Student: What surface does this minibinder cover on its target, a DUF4468 domain-containing protein from Weeksellaceae?

The target sequence is MRKILLFACLSLFSGVALGQKFQLTSTGFVNADEPSKDYVVLEFPNQNQETIYKKVLVMLNKKYKSAKNVISSVEPETITINAISAKKIRRTGMHSFDNHYNITISFRDGKVKVDAPKFELTTYDYGKKQEMYLQGGFSLDGSSFGIFKKDGTIKIDKAVEDLNSFANEFVDDIKKADDKDEW

The starting binder is NEPTDEQKITIIFVQLVLAIRRYARARAVAGGPGSGTPAQRERVRKARNNVLYYALQLANAIEEAEENAQ

The two are predicted to dock like this:
């Protein structure tokens, strides 16, 4: 009984402990397990660069409706995404921002590197622009918000949650490009 | 340092009051609804939008304070 439970626990932890994912910090996204790196590396075993590139490109073309305006590439080396997700990043339950983002994906035999997403968070109300920054003070007109406090601790927890979900859902979509076509 | 939630509400409330004063002045210059030169009507429109903007910012600041109090 105890040996079976221990084995099951070890099996469960091995996959989770080795996951490549992003974590938002006051200076941007870093690799959650290796914070000195601003990228994640995904394994695509027994596949060459061109095969991985084509699988990921097919997935990205399904993901983005206007792919020609979002996706640029240097086949088979890189894909760059420049896209907007409308109202996806919350400041509060009632105040959400558009995510204007740029992600670079690089390919080698057997692996894919996803660079830390670059992003700008904006919304407009009555013709006036509002922004969230990683760090920044309170503006008198309520148009500027800092996600992190000066000491690097979180100030806007909903934005951190939603940005982490954004980055890691993108990484998960890249991982799933290795799967067969969905039916 | 960073203003408290209550201080943010106060600051934005003052901005709303000032926006209302600017709107009232723009209306007085242009006259009644549909009156005034095209430039005067545009200033009224922009001033009204600024009132609506600060009303929304006040609502957002109040919600933020309520969420943070949970």
């Amino acid at each position: 009984m105890r040996k079976i439970l221990l084995f099951a626990c070890l099996s469960l932890f091995s996959g989770v402990a080795l996951g490549q994912k992003f974590q938002l910090t006051s200076t941007g996204f870093v690799n959650a397990d290796e914070p000195s790196k601003d990228y994640v590396v995904l394994e695509f075993p027994n596949q060459n660069q061109e095969t991985i590139y084509k699988k990921v490109l097919v997935m990205l073309n399904k993901k983005y409706k206007s792919a020609k305006n979002v996706i640029s590439s240097v086949e088979p080396e890189t894909i760059t995404i420049n896209a907007i997700s409308a109202k996806k990043i919350r400041r509060t339950g009632m105040h959400s921002f558009d995510n204007h983002y740029n992600i670079t994906i690089s390919f080698r035999d057997g692996k894919v590197k996803v660079d830390a997403p670059k992003f700008e968070l904006t919304t407009y109300d009555y013709g006036k622009k509002q922004e969230m920054y990683l760090q920044g003070g309170f503006s008198l007109d309520g148009s500027s918000f800092g996600i992190f406090k000066k000491d690097g601790t979180i100030k806007i927890d909903k934005a951190v949650e939603d940005l982490n979900s954004f980055a890691n859902e993108f990484v998960d979509d890249i991982k799933k490009a290795d799967d067969k076509d969905e039916w | 340092n960073e203003p408290t939630d209550e201080q943010k509400i106060t600051i934005i409330f003052v901005q709303l009051v000032l926006a209302i004063r600017r709107y009232a002045r723009a209306r007085a210059v242009a006259g009644g609804p549909g009156s005034g030169t095209p430039a005067q009507r545009e200033r009224v429109r922009k001033a009204r939008n600024n009132v609506l903007y600060y009303a929304l910012q006040l609502a957002n600041a109040i919600e933020e304070a309520e969420e943070n109090a949970q």

Tutor: Its two helices lie across strands and loops. The first meets target Phe138 and Leu140, while the second runs from around target Tyr126 and Asp141 to the stretch from Arg91 to His95. All structures and binding effects here are model predictions, so experiments might show something different.

Student: p.Tyr53Trp: keep or toss, binding-wise?

Tutor: Toss; predicted binding worsens sharply. Binder Tyr53 nestles against target Asp125, Tyr126, Lys128 and Gln130, and hydrogen-bonds to the backbone of Asp141 and Gly142. With tryptophan, no reliable bound arrangement emerges. The larger ring lacks the hydroxyl and probably fits poorly.

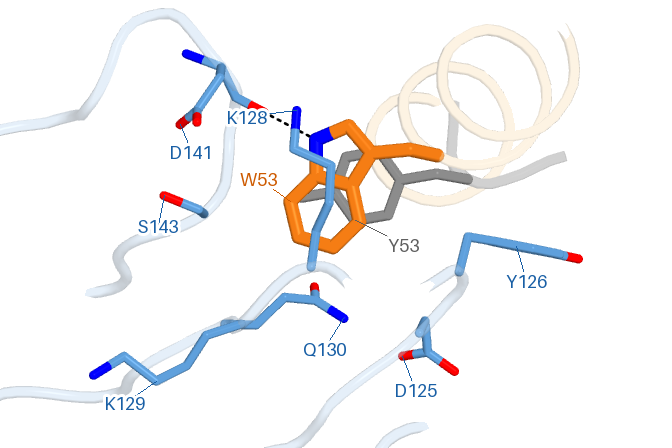
p.Tyr53Trp, with the old side chain gray, the new one orange, and target residues including Tyr126 and Asp141 blue. Dashes in these pictures mark polar contacts in a single prediction; some don't hold up in repeat predictions, and the text doesn't count them.

Student: Is p.Tyr54Phe an upgrade?

Tutor: No, more of a predicted sidegrade. Either ring rests against target Asp141, so this hydroxyl seems dispensable. The parent sequence, meaning the best design so far, keeps Tyr54.

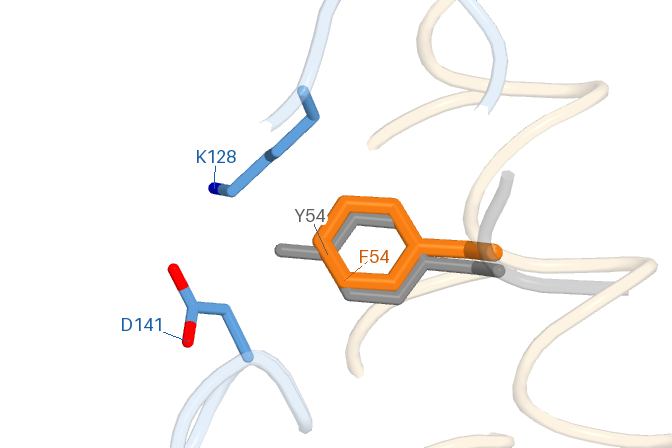
p.Tyr54Phe beside target Lys128 and Asp141.

Student: True or false: p.Glu67Arg would cost the binder some of its binding.

Tutor: True, a large loss is predicted. Binder Glu67 touches target Thr92, hydrogen-bonds to the Gly93 backbone and forms a salt bridge with Lys158. Arginine leaves the binder's placement uncertain, plausibly because it brings positive charge toward that lysine.

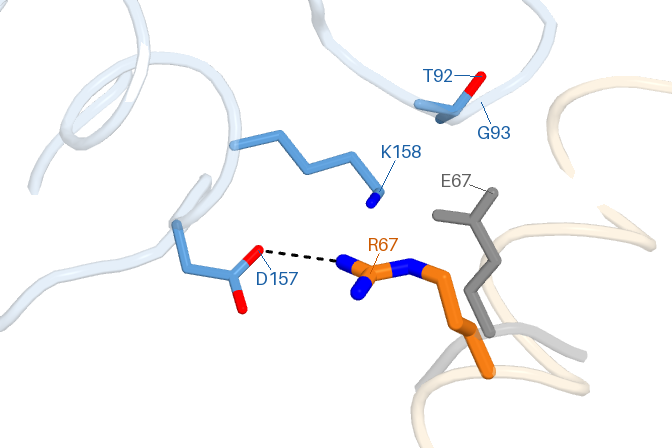
p.Glu67Arg with target Thr92, Gly93, Asp157 and Lys158.

Student: Keep or toss p.Tyr54Lys?

Tutor: Toss; modelled binding is far worse. Lysine might seem a natural partner for target Asp141, which the tyrosine leans on, yet no convincing complex forms. Since phenylalanine is tolerated, the ring probably matters.

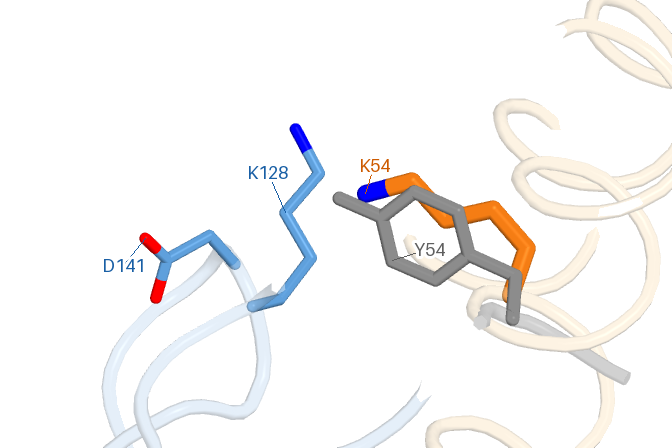
p.Tyr54Lys near target Lys128 and Asp141.

Student: Is p.Glu63Phe an upgrade?

Tutor: Yes, a predicted upgrade. Binder Glu63 hydrogen-bonds to target Thr92 and the Met94 backbone. Phenylalanine gives up those bonds and lies against Thr92, Gly93 and Met94, suggesting that this patch suits a broad nonpolar face. Binder Leu56 also gains contact with target Tyr126. Phe63 joins the parent sequence.

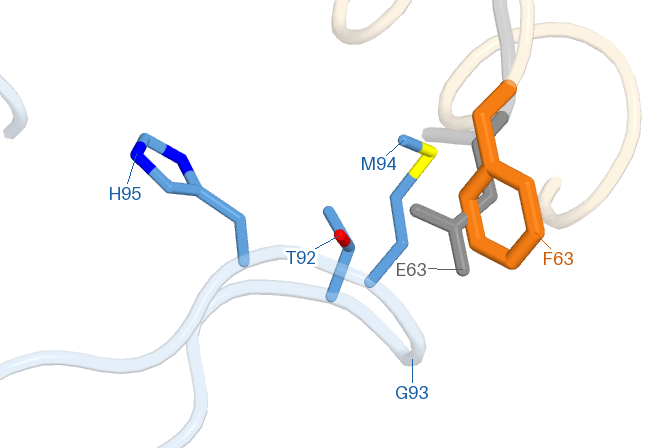
p.Glu63Phe with target Thr92, Gly93, Met94 and His95.

Student: True or false: p.Glu64Ile would cost some binding.

Tutor: True, computed binding falls steeply. Isoleucine still touches target Thr92 but loses the glutamate's salt bridge with Arg91. Binder Asn60 gains contacts with target Thr92 and His95, while binder Tyr53, Leu56 and Glu67 each give up an interaction, so the disturbance appears to spread along the helix.

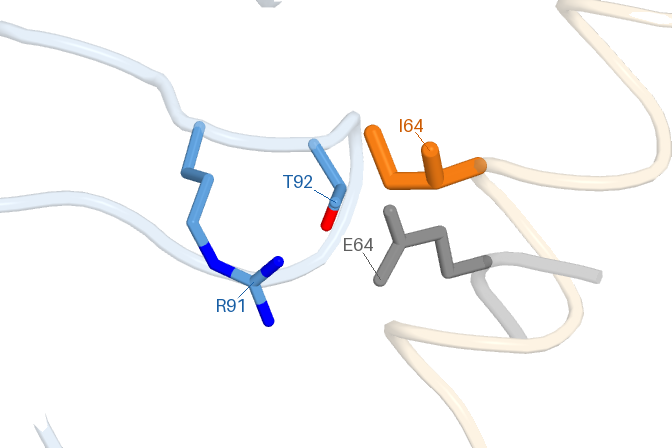
p.Glu64Ile beside target Arg91 and Thr92.

Student: p.Tyr53Ser: keep or toss?

Tutor: Toss; expected binding is much poorer, and the binder has no dependable placement. Serine has a hydroxyl, but is presumably too short to reach the backbone of target Asp141 and Gly142 or fill the space beside Tyr126.

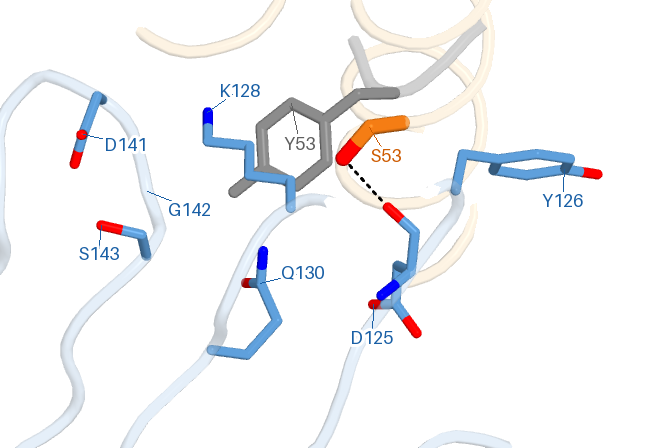
p.Tyr53Ser amid target Tyr126, Gln130, Asp141 and Gly142.

Student: With Phe63 in place, is p.Glu67Arg an upgrade?

Tutor: No, a severe predicted downgrade. Arginine finds no lasting partner, so the links to target Thr92, Gly93 and Lys158 disappear. Binder Phe63 also slips off target Thr92 and Gly93, hinting that the glutamate holds this end of the helix down.

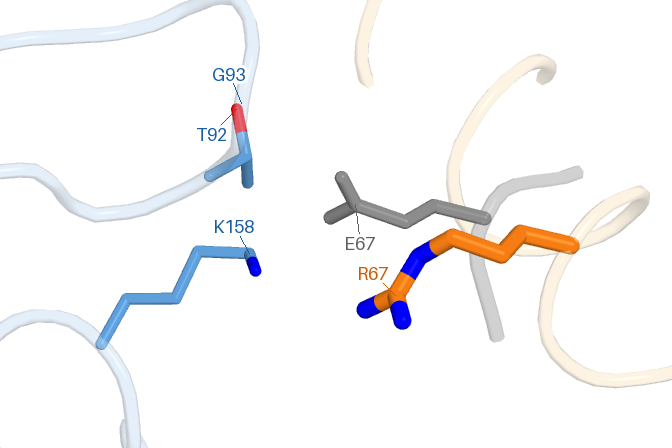
p.Glu67Arg near target Thr92, Gly93 and Lys158.

Student: True or false: p.Glu64Leu would weaken binding.

Tutor: True, and greatly, in the prediction. Like isoleucine, leucine keeps contact with target Thr92 but cannot pair with Arg91. Two greasy shapes faring alike points to the missing charge.

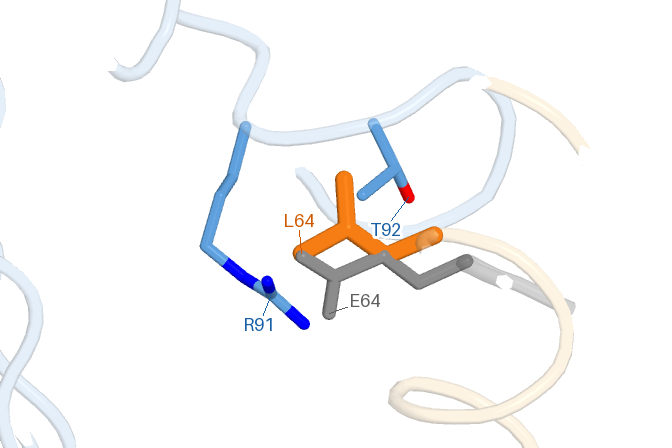
p.Glu64Leu with target Arg91 and Thr92.

Student: Keep or toss p.Glu2Asp?

Tutor: Either. Predicted binding is about the same. The shorter acid preserves the salt bridge with target Lys155 and also rests against it, so this binder loop seems to accommodate both lengths. The parent sequence retains Glu2.

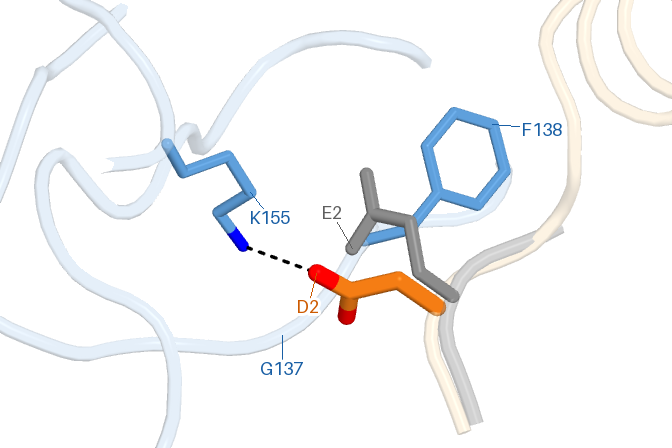
p.Glu2Asp near target Gly137, Phe138 and Lys155.

Student: Is p.Glu67Met an upgrade?

Tutor: No, a large computed downgrade. Methionine maintains none of the glutamate's contacts, and binder Phe63 again parts from target Thr92 and Gly93. Methionine is neutral, so losing the acid appears harmful even without repulsion from target Lys158.

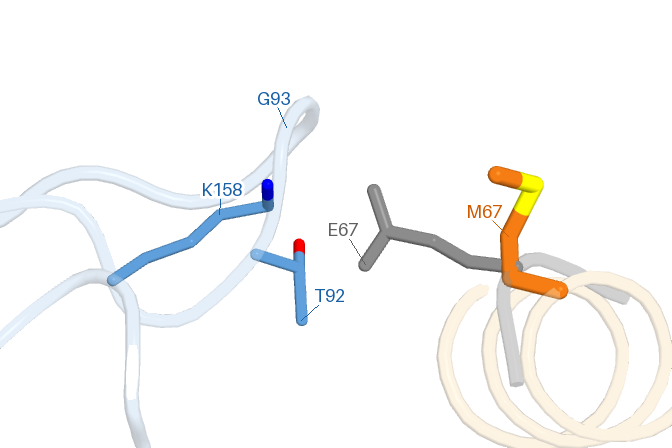
p.Glu67Met beside target Thr92, Gly93 and Lys158.

Student: True or false: p.Ile12Met would cost some binding.

Tutor: False; it gains predicted binding. Binder Ile12 touches target Phe138 in the starting design but has no stable contact in the parent sequence. Methionine only grazes the target loop from Phe138 to Gly142, while binder Gln15 gains a hydrogen bond to the backbone of target Leu140. Perhaps the flexible, unbranched chain lets helix and loop settle together. Met12 is carried forward with Phe63.

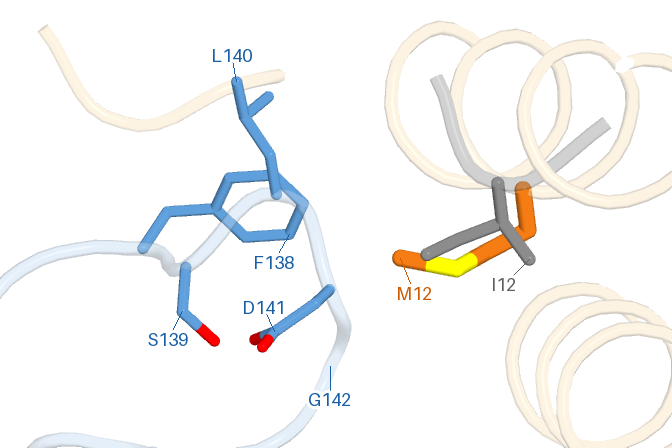
p.Ile12Met along the target loop from Phe138 to Gly142.

Student: p.Glu67Arg on this parent sequence: keep or toss?

Tutor: Toss; modelled binding again drops heavily. Arginine merely brushes target Thr92, the Lys158 salt bridge is gone, and binder Phe63 loses part of its seat. Met12 does not appear to compensate.

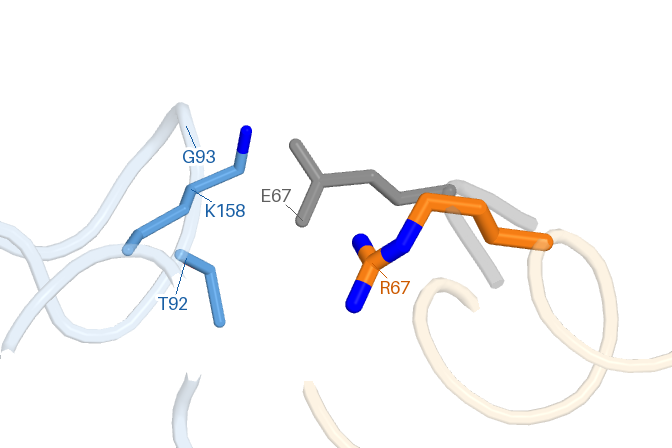
p.Glu67Arg with target Thr92, Gly93 and Lys158.

Student: Is p.Tyr53Arg an upgrade?

Tutor: No, a major predicted downgrade, with no trustworthy bound structure. Arginine is long and can donate hydrogen bonds, but apparently cannot copy how tyrosine sets a ring beside target Tyr126 while reaching the Asp141 and Gly142 backbone.

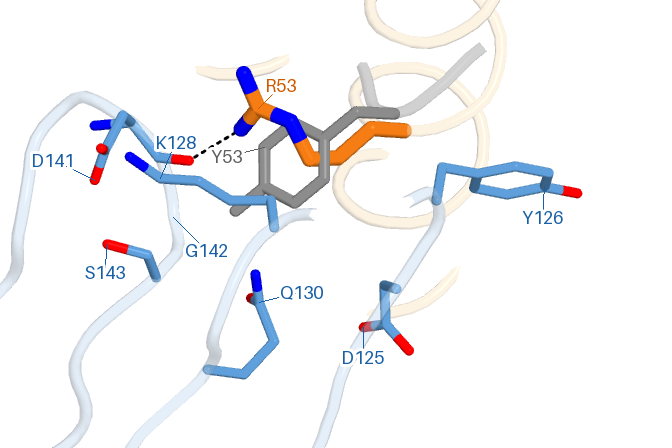
p.Tyr53Arg amid target Asp125, Tyr126, Lys128 and Asp141.

Student: True or false: p.Asn60Asp would cost the binder some grip.

Tutor: True, predicted binding is lost, though less drastically. Binder Asn60 only skims target Arg91, Met94 and His95. Aspartate puts a negative charge near target Asp125, which likely repels it, and binder Leu56 loses contact with target Tyr126.

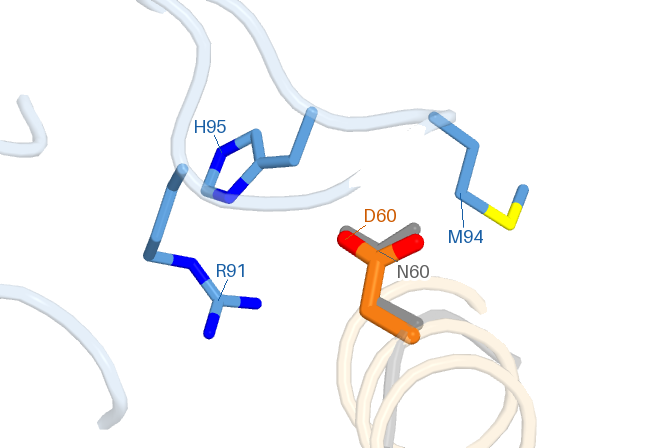
p.Asn60Asp near target Arg91, Met94 and His95.

Student: Keep or toss p.Lys8Glu?

Tutor: Toss; computed binding worsens greatly. Both side chains lie against target Phe138, and binder Met12 even gains contact with that ring. The mutation reverses a charge, but the contacts do not explain the loss.

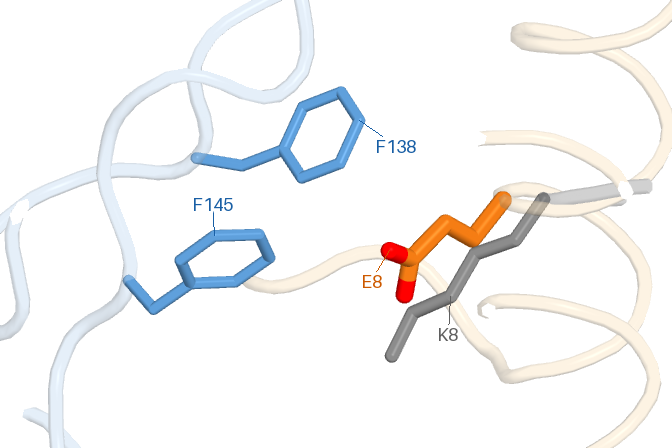
p.Lys8Glu beside target Phe138 and Phe145.

Student: With Met12 present, is p.Glu64Ile an upgrade?

Tutor: No, still a steep predicted downgrade. Isoleucine touches target Thr92 without bridging to Arg91, and binder Glu67 lets go of target Thr92 and Gly93. Binder Met12 settles onto target Phe138, seemingly too little to offset this.

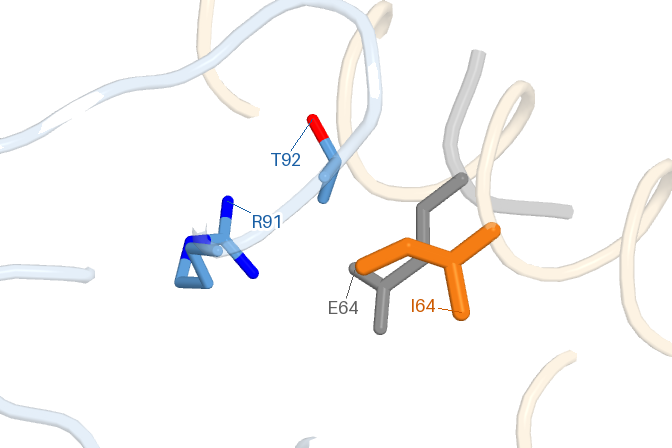
p.Glu64Ile near target Arg91 and Thr92.

Student: True or false: p.Phe63Leu would cost some binding.

Tutor: True, binding is expected to fall. Where the ring covers target Thr92, Gly93 and Met94, leucine scarcely reaches Met94. Binder Glu67 also leaves target Thr92, although binder Met12 gains contact with target Phe138. Being nonpolar seems insufficient without the ring's breadth.

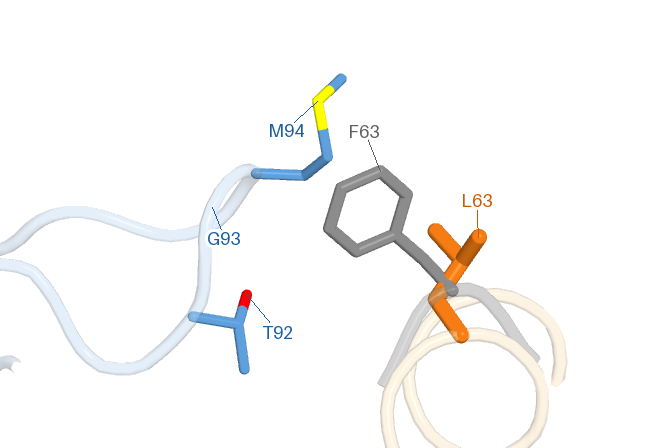
p.Phe63Leu with target Thr92, Gly93 and Met94.

Student: Which design comes out best overall?

Tutor: The one carrying p.Ile12Met+p.Glu63Phe. It is predicted to bind far better than the start, with a confidently modelled interface.

Its sequence is NEPTDEQKITIMFVQLVLAIRRYARARAVAGGPGSGTPAQRERVRKARNNVLYYALQLANAIFEAEENAQ

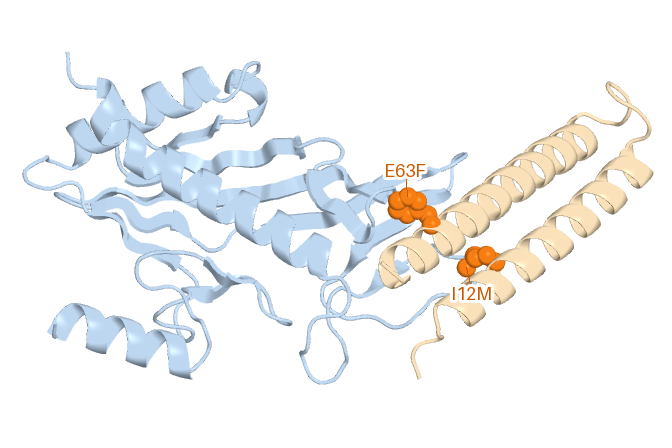
The whole final complex, with the target pale blue, the binder pale orange, and the p.Ile12Met+p.Glu63Phe side chains as orange spheres.

Student: So what does this target want from a binder?

Tutor: On the binder's second helix, the predictions favor Tyr53 for both its packing and its hydrogen bonds, an aromatic ring at 54, and phenylalanine at 63 over target Thr92 to Met94. They also favor glutamates at binder positions 64 and 67, paired with target Arg91 and Lys158 respectively. On the first helix, they prefer Lys8 and Met12 by the target's Phe138 loop, while either acid serves at binder position 2.

They argue against trading binder Tyr53 for something bulkier, smaller or charged, putting lysine at 54, shrinking Phe63 to leucine, or adding acids at 8 or 60. And although an acid can profitably give way to a ring at 63, they favor leaving the salt-bridging acids at 64 and 67 in place.